Substitutions in a minibinder against a DUF192 domain-containing protein

The starting design is a helical minibinder of 81 residues that lays its first helix against a DUF192 domain-containing protein from Alphaproteobacteria. All structures and binding outcomes here are computed, not measured.

Target sequence: MNFYGLPTLLVILMLSGVPAAAQNDVRFERSSLEIETANGVHEFDVELAISSEQRARGLMFRHEMAPDAGMLFLYRSDRVLNMWMANTNLPLDMLFIEAGGRIIRIQENTIPLSRTTISSRKRARAVLELNAGTVRRLGIKPGDRVIHERLNK

Starting design: SEDDDDLDEVLAMLFFVYYVVRKEEKKRKLAEKAIEVAQGDKKFRKKVLKLVRKYGMKSPEHLEKFIEKLAEELREYEREQ

Predicted complex (target, then binder):
């Protein structure tokens, strides 16, 4: 078992003070999640945006996303979340999720590149971003539950 | 830790600003420098945290004011070096 090279090198690079803003270095862990709805359970292959840099980058600069893909933004505490479509060319459905996984608000069909603030309006712990139209196609509603190990403790 | 939470909150806003203003060279470089300084200087980080909480991502007008105040804080930091 050999861990001494890779972890040390990564720590040194992050401490150099250059933002990973060579900007091509932001990476997202992939994970799966489920949404329980009145119409059944739906599975998605998501990227996780956990760090401050990951959440800021989000889905910016993406040109496409597979139909069953998405991004789960995870926050350290409950708060009213504000989202923009800045630099985001993909039209999205945004699902605001409280601690424990319940969907509390849905913004369907976001406008690409818009700087209009989209607010959770209530305290939320996460945002799930899916391709626009997914919520309607699958009948996802506020009150439905997102199942993911980082939401359902 | 409280310091790690502060850094997370500050960096999230600074990275967001960086991406929003990236095509405006002067503002982009301001954000890049602020990110660098905030990672290494706790005093500067705490000053920027106050700006994040006062202005944040509430509206385009608040974002513009945040950037203006961030520039002032960074100039003050540089004078003290």
């Amino acid at each position: 078992m050999n861990f001494y090279g890779l972890p040390t090198l990564l720590v040194i690079l992050m401490l150099s003070g250059v933002p990973a803003a060579a900007q091509n270095d932001v990476r997202f862990e992939r994970s799966s999640l489920e949404i329980e709805t009145a119409n059944g359970v739906h599975e998605f292959d998501v990227e996780l945006a956990i760090s401050s840099e990951q959440r800021a980058r989000g889905l910016m600069f993406r040109h496409e996303m597979a139909p069953d893909a998405g991004m789960l933004f995870l926050y350290r505490s409950d708060r009213v979340l504000n989202m923009w479509m800045a630099n985001t060319n993909l039209p999205l459905d945004m699902l605001f999720i409280e601690a424990g996984g319940r969907i509390i608000r849905i913004q369907e069909n976001t406008i690409p590149l818009s700087r209009t603030t989209i607010s959770s309006r209530k305290r939320a712990r996460a945002v799930l971003e899916l391709n626009a139209g997914t919520v309607r196609r699958l009948g996802i509603k506020p009150g439905d539950r997102v199942i993911h190990e980082r939401l359902n403790k | 830790s409280e310091d790690d939470d502060d850094l997370d909150e500050v960096l999230a806003m600074l990275f967001f600003v960086y991406y929003v203003v990236r095509k405006e060279e002067k503002k982009r470089k301001l954000a890049e420098k602020a990110i660098e300084v905030a990672q290494g200087d706790k005093k500067f980080r705490k000053k920027v945290l106050k700006l994040v909480r006062k202005y944040g991502m509430k509206s385009p007008e608040h974002l513009e004011k945040f950037i203006e105040k961030l520039a002032e804080e960074l100039r003050e930091y540089e004078r003290e070096q």

On binder helix 1, Asp5 and Asp8 form salt bridges with target Arg76 and Arg55, respectively. Binder Ala12, Phe15, Phe16 and Tyr19 then follow a target helix to the loop residues Met60, Phe61 and Trp84. Binder Met57, in a loop, and Pro60 and Leu63, on helix 4, also gather around target Trp84. Each variant is made from, and compared with, the baseline, meaning the best design so far.

1. In which direction does E36D shift predicted affinity? Result: Downward; affinity likely drops, so the starting design remains the baseline. This helix 2 position makes no lasting target contact as either glutamate or aspartate, so contacts do not explain the loss. Aspartate's lower helix propensity may contribute.

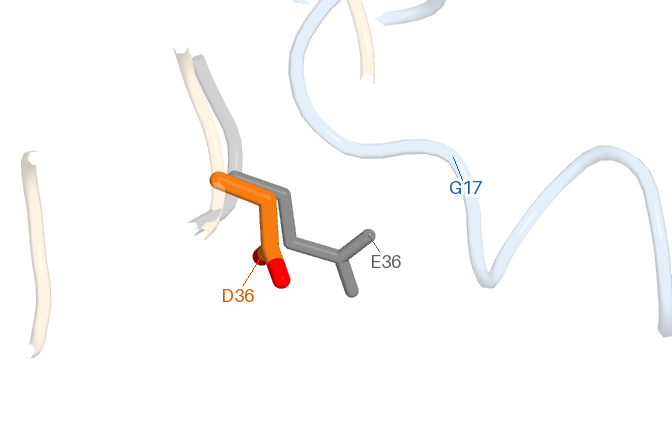
E36D is shown with target Gly17, with the old side chain in gray, the new one in orange and the target residue in blue. These views use one predicted model apiece and draw its polar contacts as dashes; the text goes by what most predictions agree on, which may be fewer bonds.

2. Is the D8E variant likely to gain or lose affinity? Result: Likely to lose a great deal. Binder Asp8 hydrogen-bonds to the backbone of target Ser52 and pairs with Arg55. Glutamate still engages both and adds a salt bridge to target Arg76, but binder Ala12 comes away from Ser52. The charge is conserved, so the extra length probably spoils the fit of helix 1.

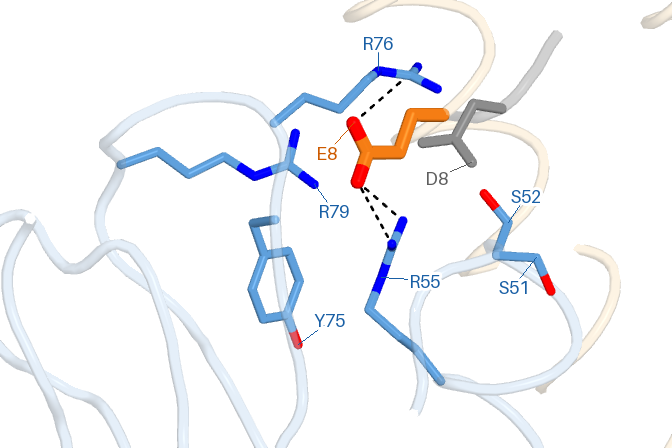
D8E is shown with target residues including Ser52, Arg55 and Arg76.

3. Is the I35M variant predicted to bind more strongly than the baseline? Result: No, it is predicted to be much weaker. Binder Ile35, on helix 2, has no persistent target contact, yet with methionine the binder cannot be placed reliably on the target. Contacts give no explanation, though the binder's own packing may be disturbed.

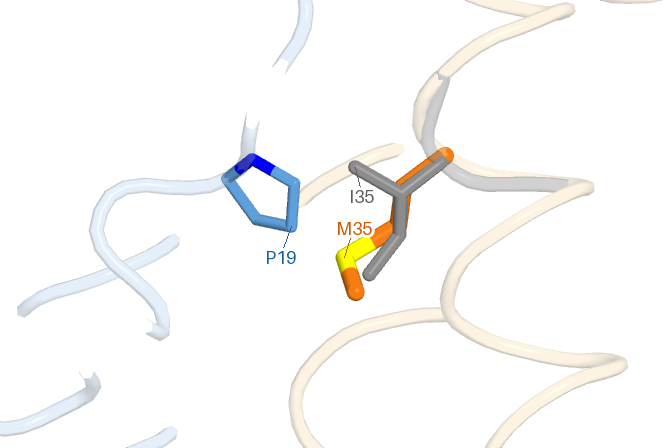
I35M, laid onto the earlier design's pose, is shown with target Pro19.

4. Is the predicted effect of D8F enhancing, neutral or detrimental? Result: Strongly detrimental. Phenylalanine cannot reproduce the salt bridge from binder Asp8 to target Arg55, and no dependable binding arrangement emerges. A bulky, uncharged ring seems ill suited to a site beside target Arg55 and Arg76.

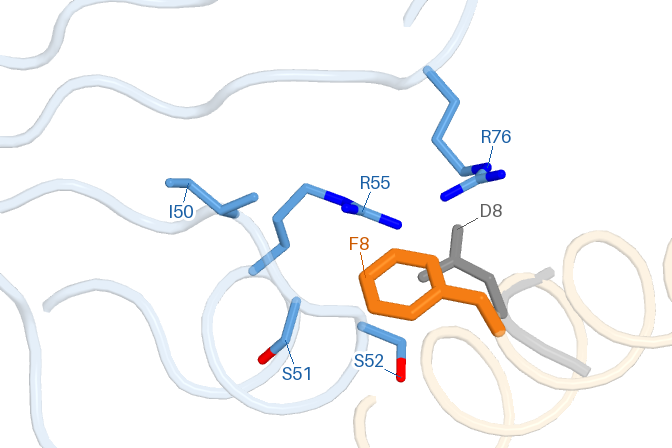
D8F, laid onto the earlier design's pose, is shown with target residues including Ser52, Arg55 and Arg76.

5. Is M57V an upgrade? Result: No, a large predicted downgrade. Binder Met57 reaches from its loop to lie against target Asn82, Met83 and Trp84. With valine, the geometry of the complex becomes uncertain, perhaps because a short, beta-branched side chain cannot extend over that stretch.

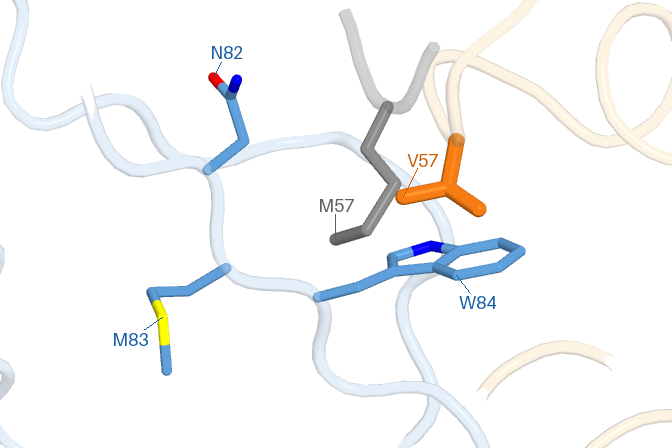
M57V is shown with target Asn82, Met83 and Trp84.

6. With D5E, would the binder hold the target more firmly? Result: No, it is expected to hold about as firmly, and Asp5 stays. The salt bridge from this helix 1 position to target Arg76 gives way to glancing contact with Ser77 and Arg79. That particular bridge therefore appears dispensable.

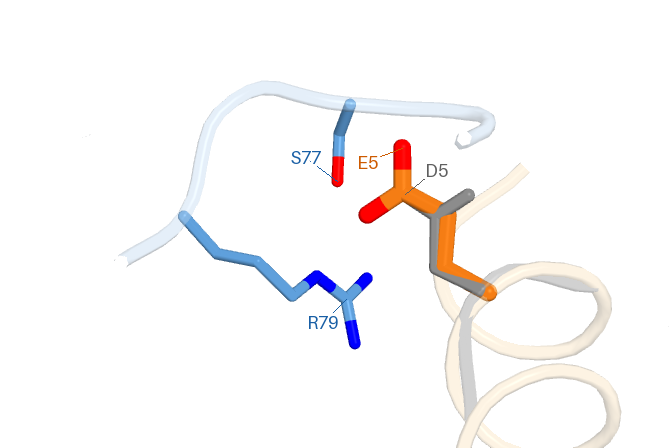
D5E is shown with target Ser77 and Arg79, with the old binder laid onto the new pose.

7. In which direction does P60L shift predicted affinity? Result: Downward; affinity likely drops sharply. Binder Pro60 rests on target Trp84, whereas leucine meets target Arg115 instead. Elsewhere, binder Asp8 and Ala12 lose their packing against target Arg76 and Ser52, and binder Arg22 loses its hydrogen bond to target Asn87. Giving up Trp84 here may unsettle the wider interface.

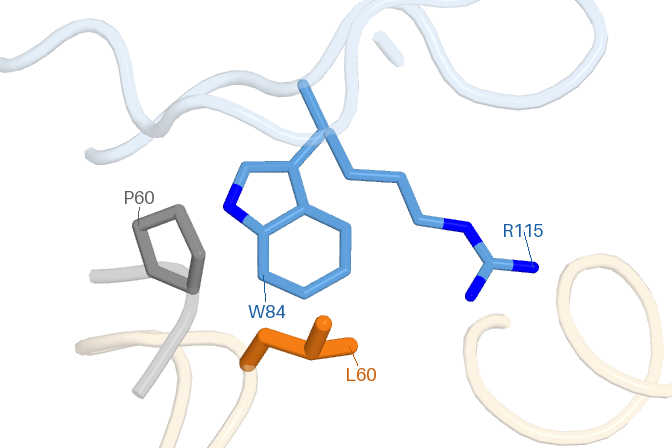
P60L is shown with target Trp84 and Arg115.

8. Is the Q39M variant likely to gain or lose affinity? Result: Likely to lose it, by a wide margin. Binder Gln39, on helix 2, makes no sustained contact with the target, and the methionine variant has no convincing docked position. The contacts leave this outcome unexplained.

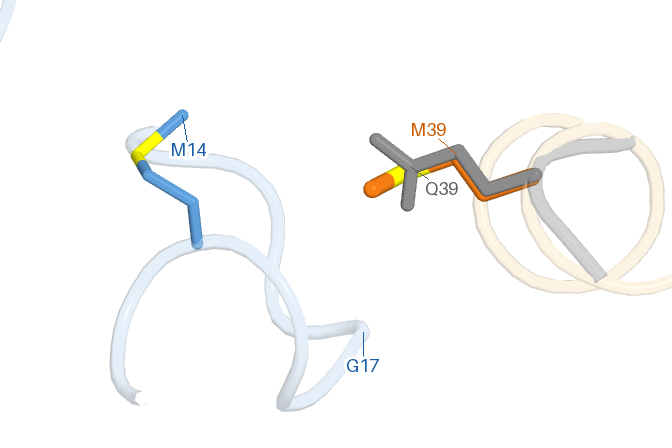
Q39M, laid onto the earlier design's pose, is shown with target Met14 and Gly17.

9. Is the P60W variant predicted to bind more strongly than the baseline? Result: Yes, it is predicted to be stronger, and it becomes the baseline. Tryptophan keeps proline's contact with target Trp84 and also reaches Arg115, while the binder shifts on the target. A broad aromatic ring can lie against both an indole and an arginine, and this may let it span a site that leucine only partly covers.

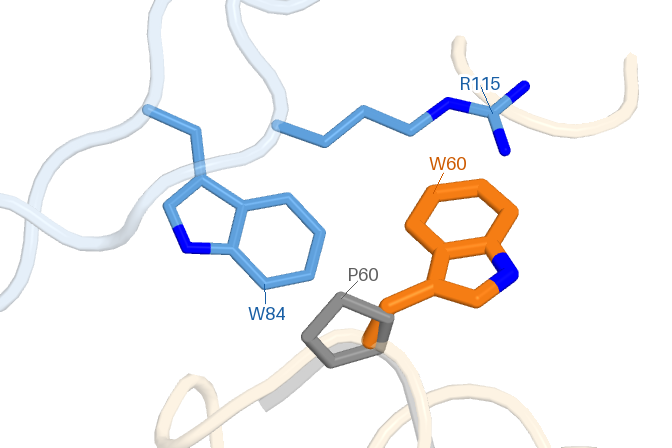
P60W is shown with target Trp84 and Arg115.

10. Is the predicted effect of Y19N enhancing, neutral or detrimental? Result: Strongly detrimental. Binder Tyr19, on helix 1, nestles among target Ala56, Arg57, Met60 and Phe61. Asparagine hydrogen-bonds to Arg57 and the Ala56 backbone but gives up packing against Ala56 and Phe61. The binder also moves, and its Arg22 loses the hydrogen bond to target Asn87. The new polar contacts apparently cannot replace the ring.

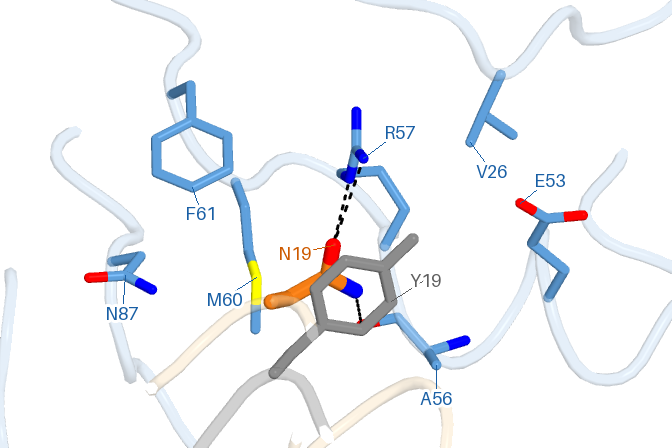
Y19N is shown with target residues including Ala56, Arg57, Met60, Phe61 and Asn87.

11. Is D8Y an upgrade? Result: No, a large predicted downgrade. In the baseline, binder Asp8 pairs with target Arg55 and leans on Arg76; with tyrosine, the binding mode is unresolved. Together with D8E and D8F, this suggests that the site needs a short side chain, probably an acidic one.

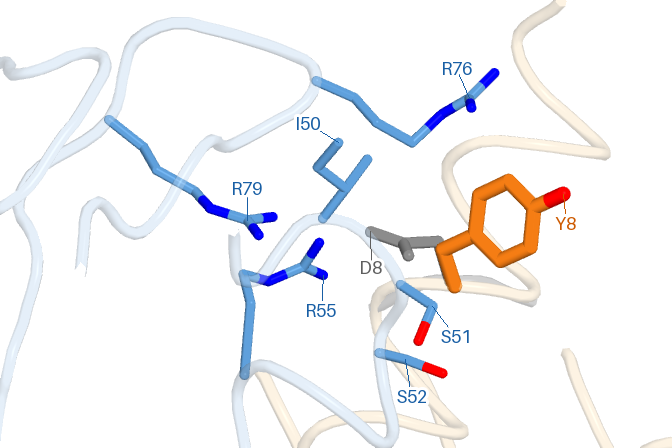
D8Y, laid onto the earlier design's pose, is shown with target residues including Ser52, Arg55 and Arg76.

12. With A12D, would the binder hold the target more firmly? Result: Yes, it is expected to hold much more firmly, and A12D joins P60W in the baseline. Binder Ala12, on helix 1, simply touches target Ser52. Aspartate keeps that contact, hydrogen-bonds to Ser52 and forms a salt bridge with target Arg55. The binder resettles, and its Asp8 gains a backbone hydrogen bond with Ser52 and trades packing against target Arg76 for a salt bridge. The gain plausibly comes from matching this basic patch more fully.

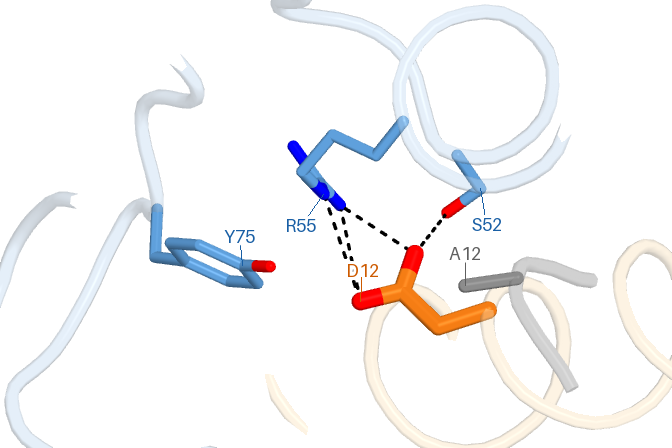
A12D is shown with target Ser52, Arg55 and Tyr75.

13. In which direction does M57F shift predicted affinity? Result: Neither; affinity is likely unchanged, and Met57 stays. Binder Met57 now touches target Asn82, Met83 and Trp84 and has a backbone hydrogen bond with Thr117, whereas phenylalanine retains only Asn82. Contacts do not explain the tolerance. A larger side chain without valine's beta branch may suffice, although M57V is judged on a different baseline.

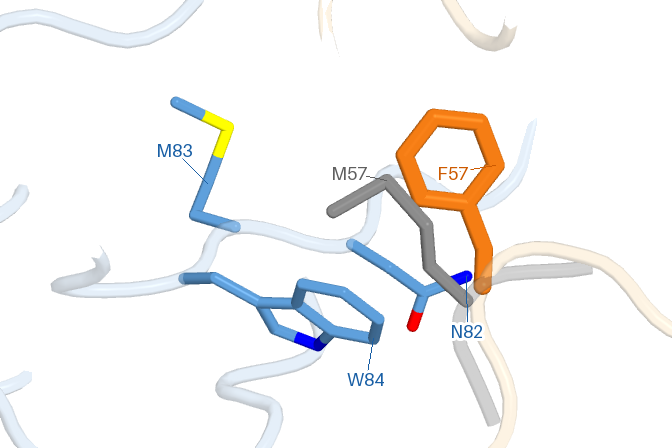
M57F is shown with target Asn82, Met83 and Trp84.

14. Is the H62E variant likely to gain or lose affinity? Result: Likely neither; affinity probably holds, and His62 stays. Although the position lies on binder helix 4 between Trp60 and Leu63, neither side chain consistently meets the target, so the added charge presumably has no partner.

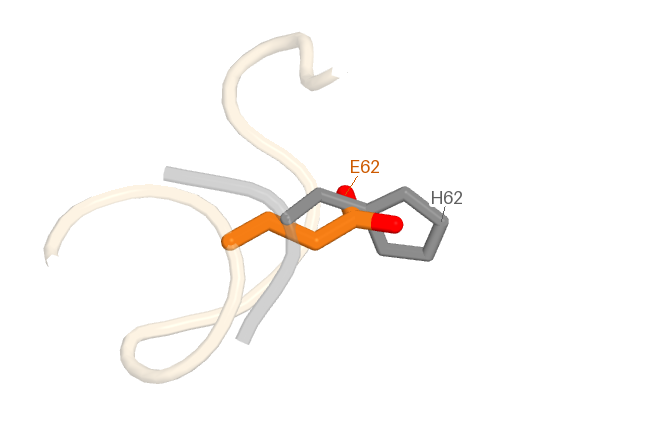
H62E is shown with no target residue close enough to be drawn.

15. Is the Y19A variant predicted to bind more strongly than the baseline? Result: No, it is predicted to be weaker. Alanine keeps contact with target Met60 and the backbone hydrogen bond with Asn87, but loses Ala56, Arg57 and Phe61. Binder Arg22 also ends up near the like charge of target Arg57. As with Y19N, the missing aromatic surface is the likely cost.

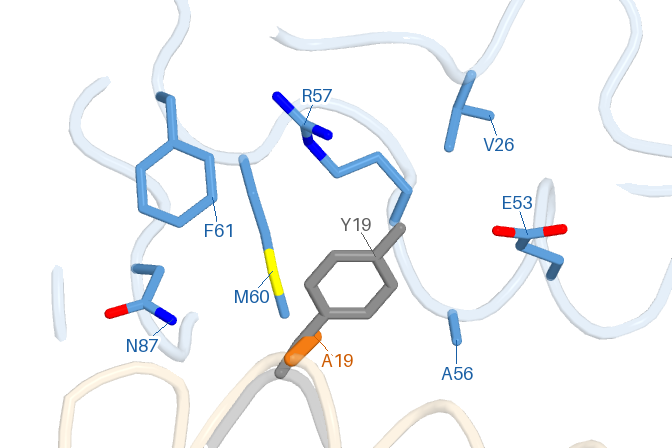
Y19A is shown with target residues including Ala56, Arg57, Met60, Phe61 and Asn87.

16. Is the predicted effect of W60Y enhancing, neutral or detrimental? Result: Neutral, so binder Trp60 stays. Tyrosine lies against target Trp84 and Arg115 just as tryptophan does, suggesting that either aromatic ring can span the site.

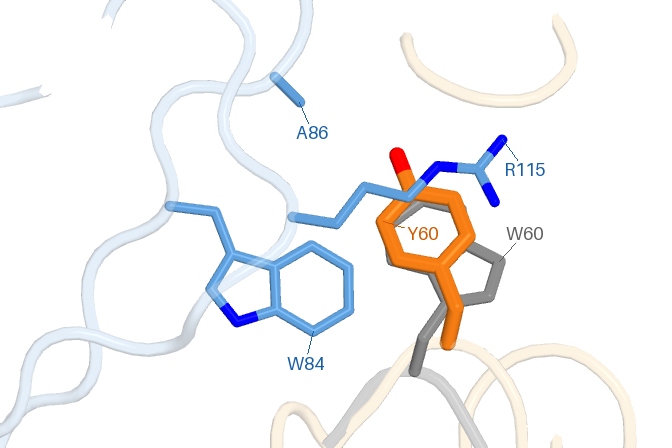
W60Y is shown with target Trp84, Ala86 and Arg115.

17. Is L63V an upgrade? Result: No, more of a predicted sidegrade, and Leu63 stays. Valine preserves the contact from binder helix 4 to target Trp84, although binder Phe16 no longer touches target Met60. A smaller hydrophobic side chain seems adequate here.

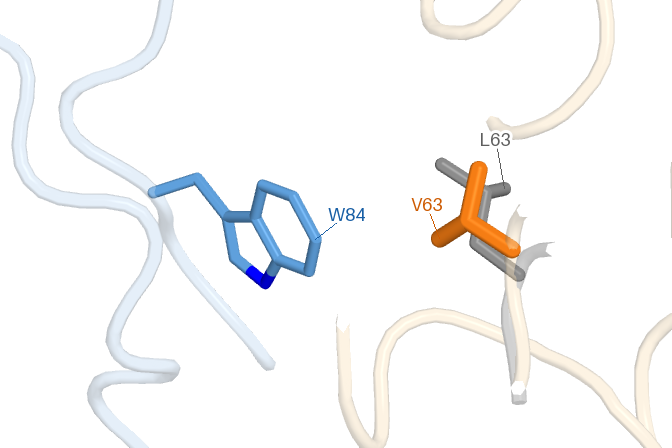
L63V is shown with target Trp84.

The best design overall carries A12D and P60W. It is predicted to bind far better than the starting design, and its interface is modelled with confidence.

Final design: SEDDDDLDEVLDMLFFVYYVVRKEEKKRKLAEKAIEVAQGDKKFRKKVLKLVRKYGMKSWEHLEKFIEKLAEELREYEREQ

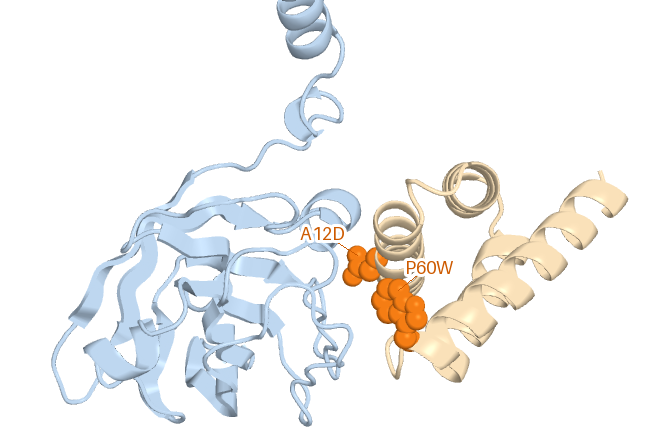
The whole final complex is shown with the target in pale blue, the binder in pale orange and the side chains changed by A12D and P60W as orange spheres.

Against this target, the predictions favor short acidic side chains at binder positions 8 and 12, facing target Ser52, Arg55 and Arg76. They favor tyrosine at binder position 19, against target Ala56, Arg57, Met60 and Phe61, and tryptophan or tyrosine at binder position 60, spanning target Trp84 and Arg115. Nearby, binder position 57 accepts methionine or phenylalanine, and position 63 leucine or valine. Binder Phe15 and Phe16 also line the interface, though no variant tests them.

The predictions disfavor a longer acid or an aromatic ring at binder position 8, alanine or asparagine at 19, valine at 57 and leucine at 60. They also argue for caution on binder helix 2, where the substitutions tried at positions 35, 36 and 39 all lower expected affinity even though the original residues make no lasting contact with the target.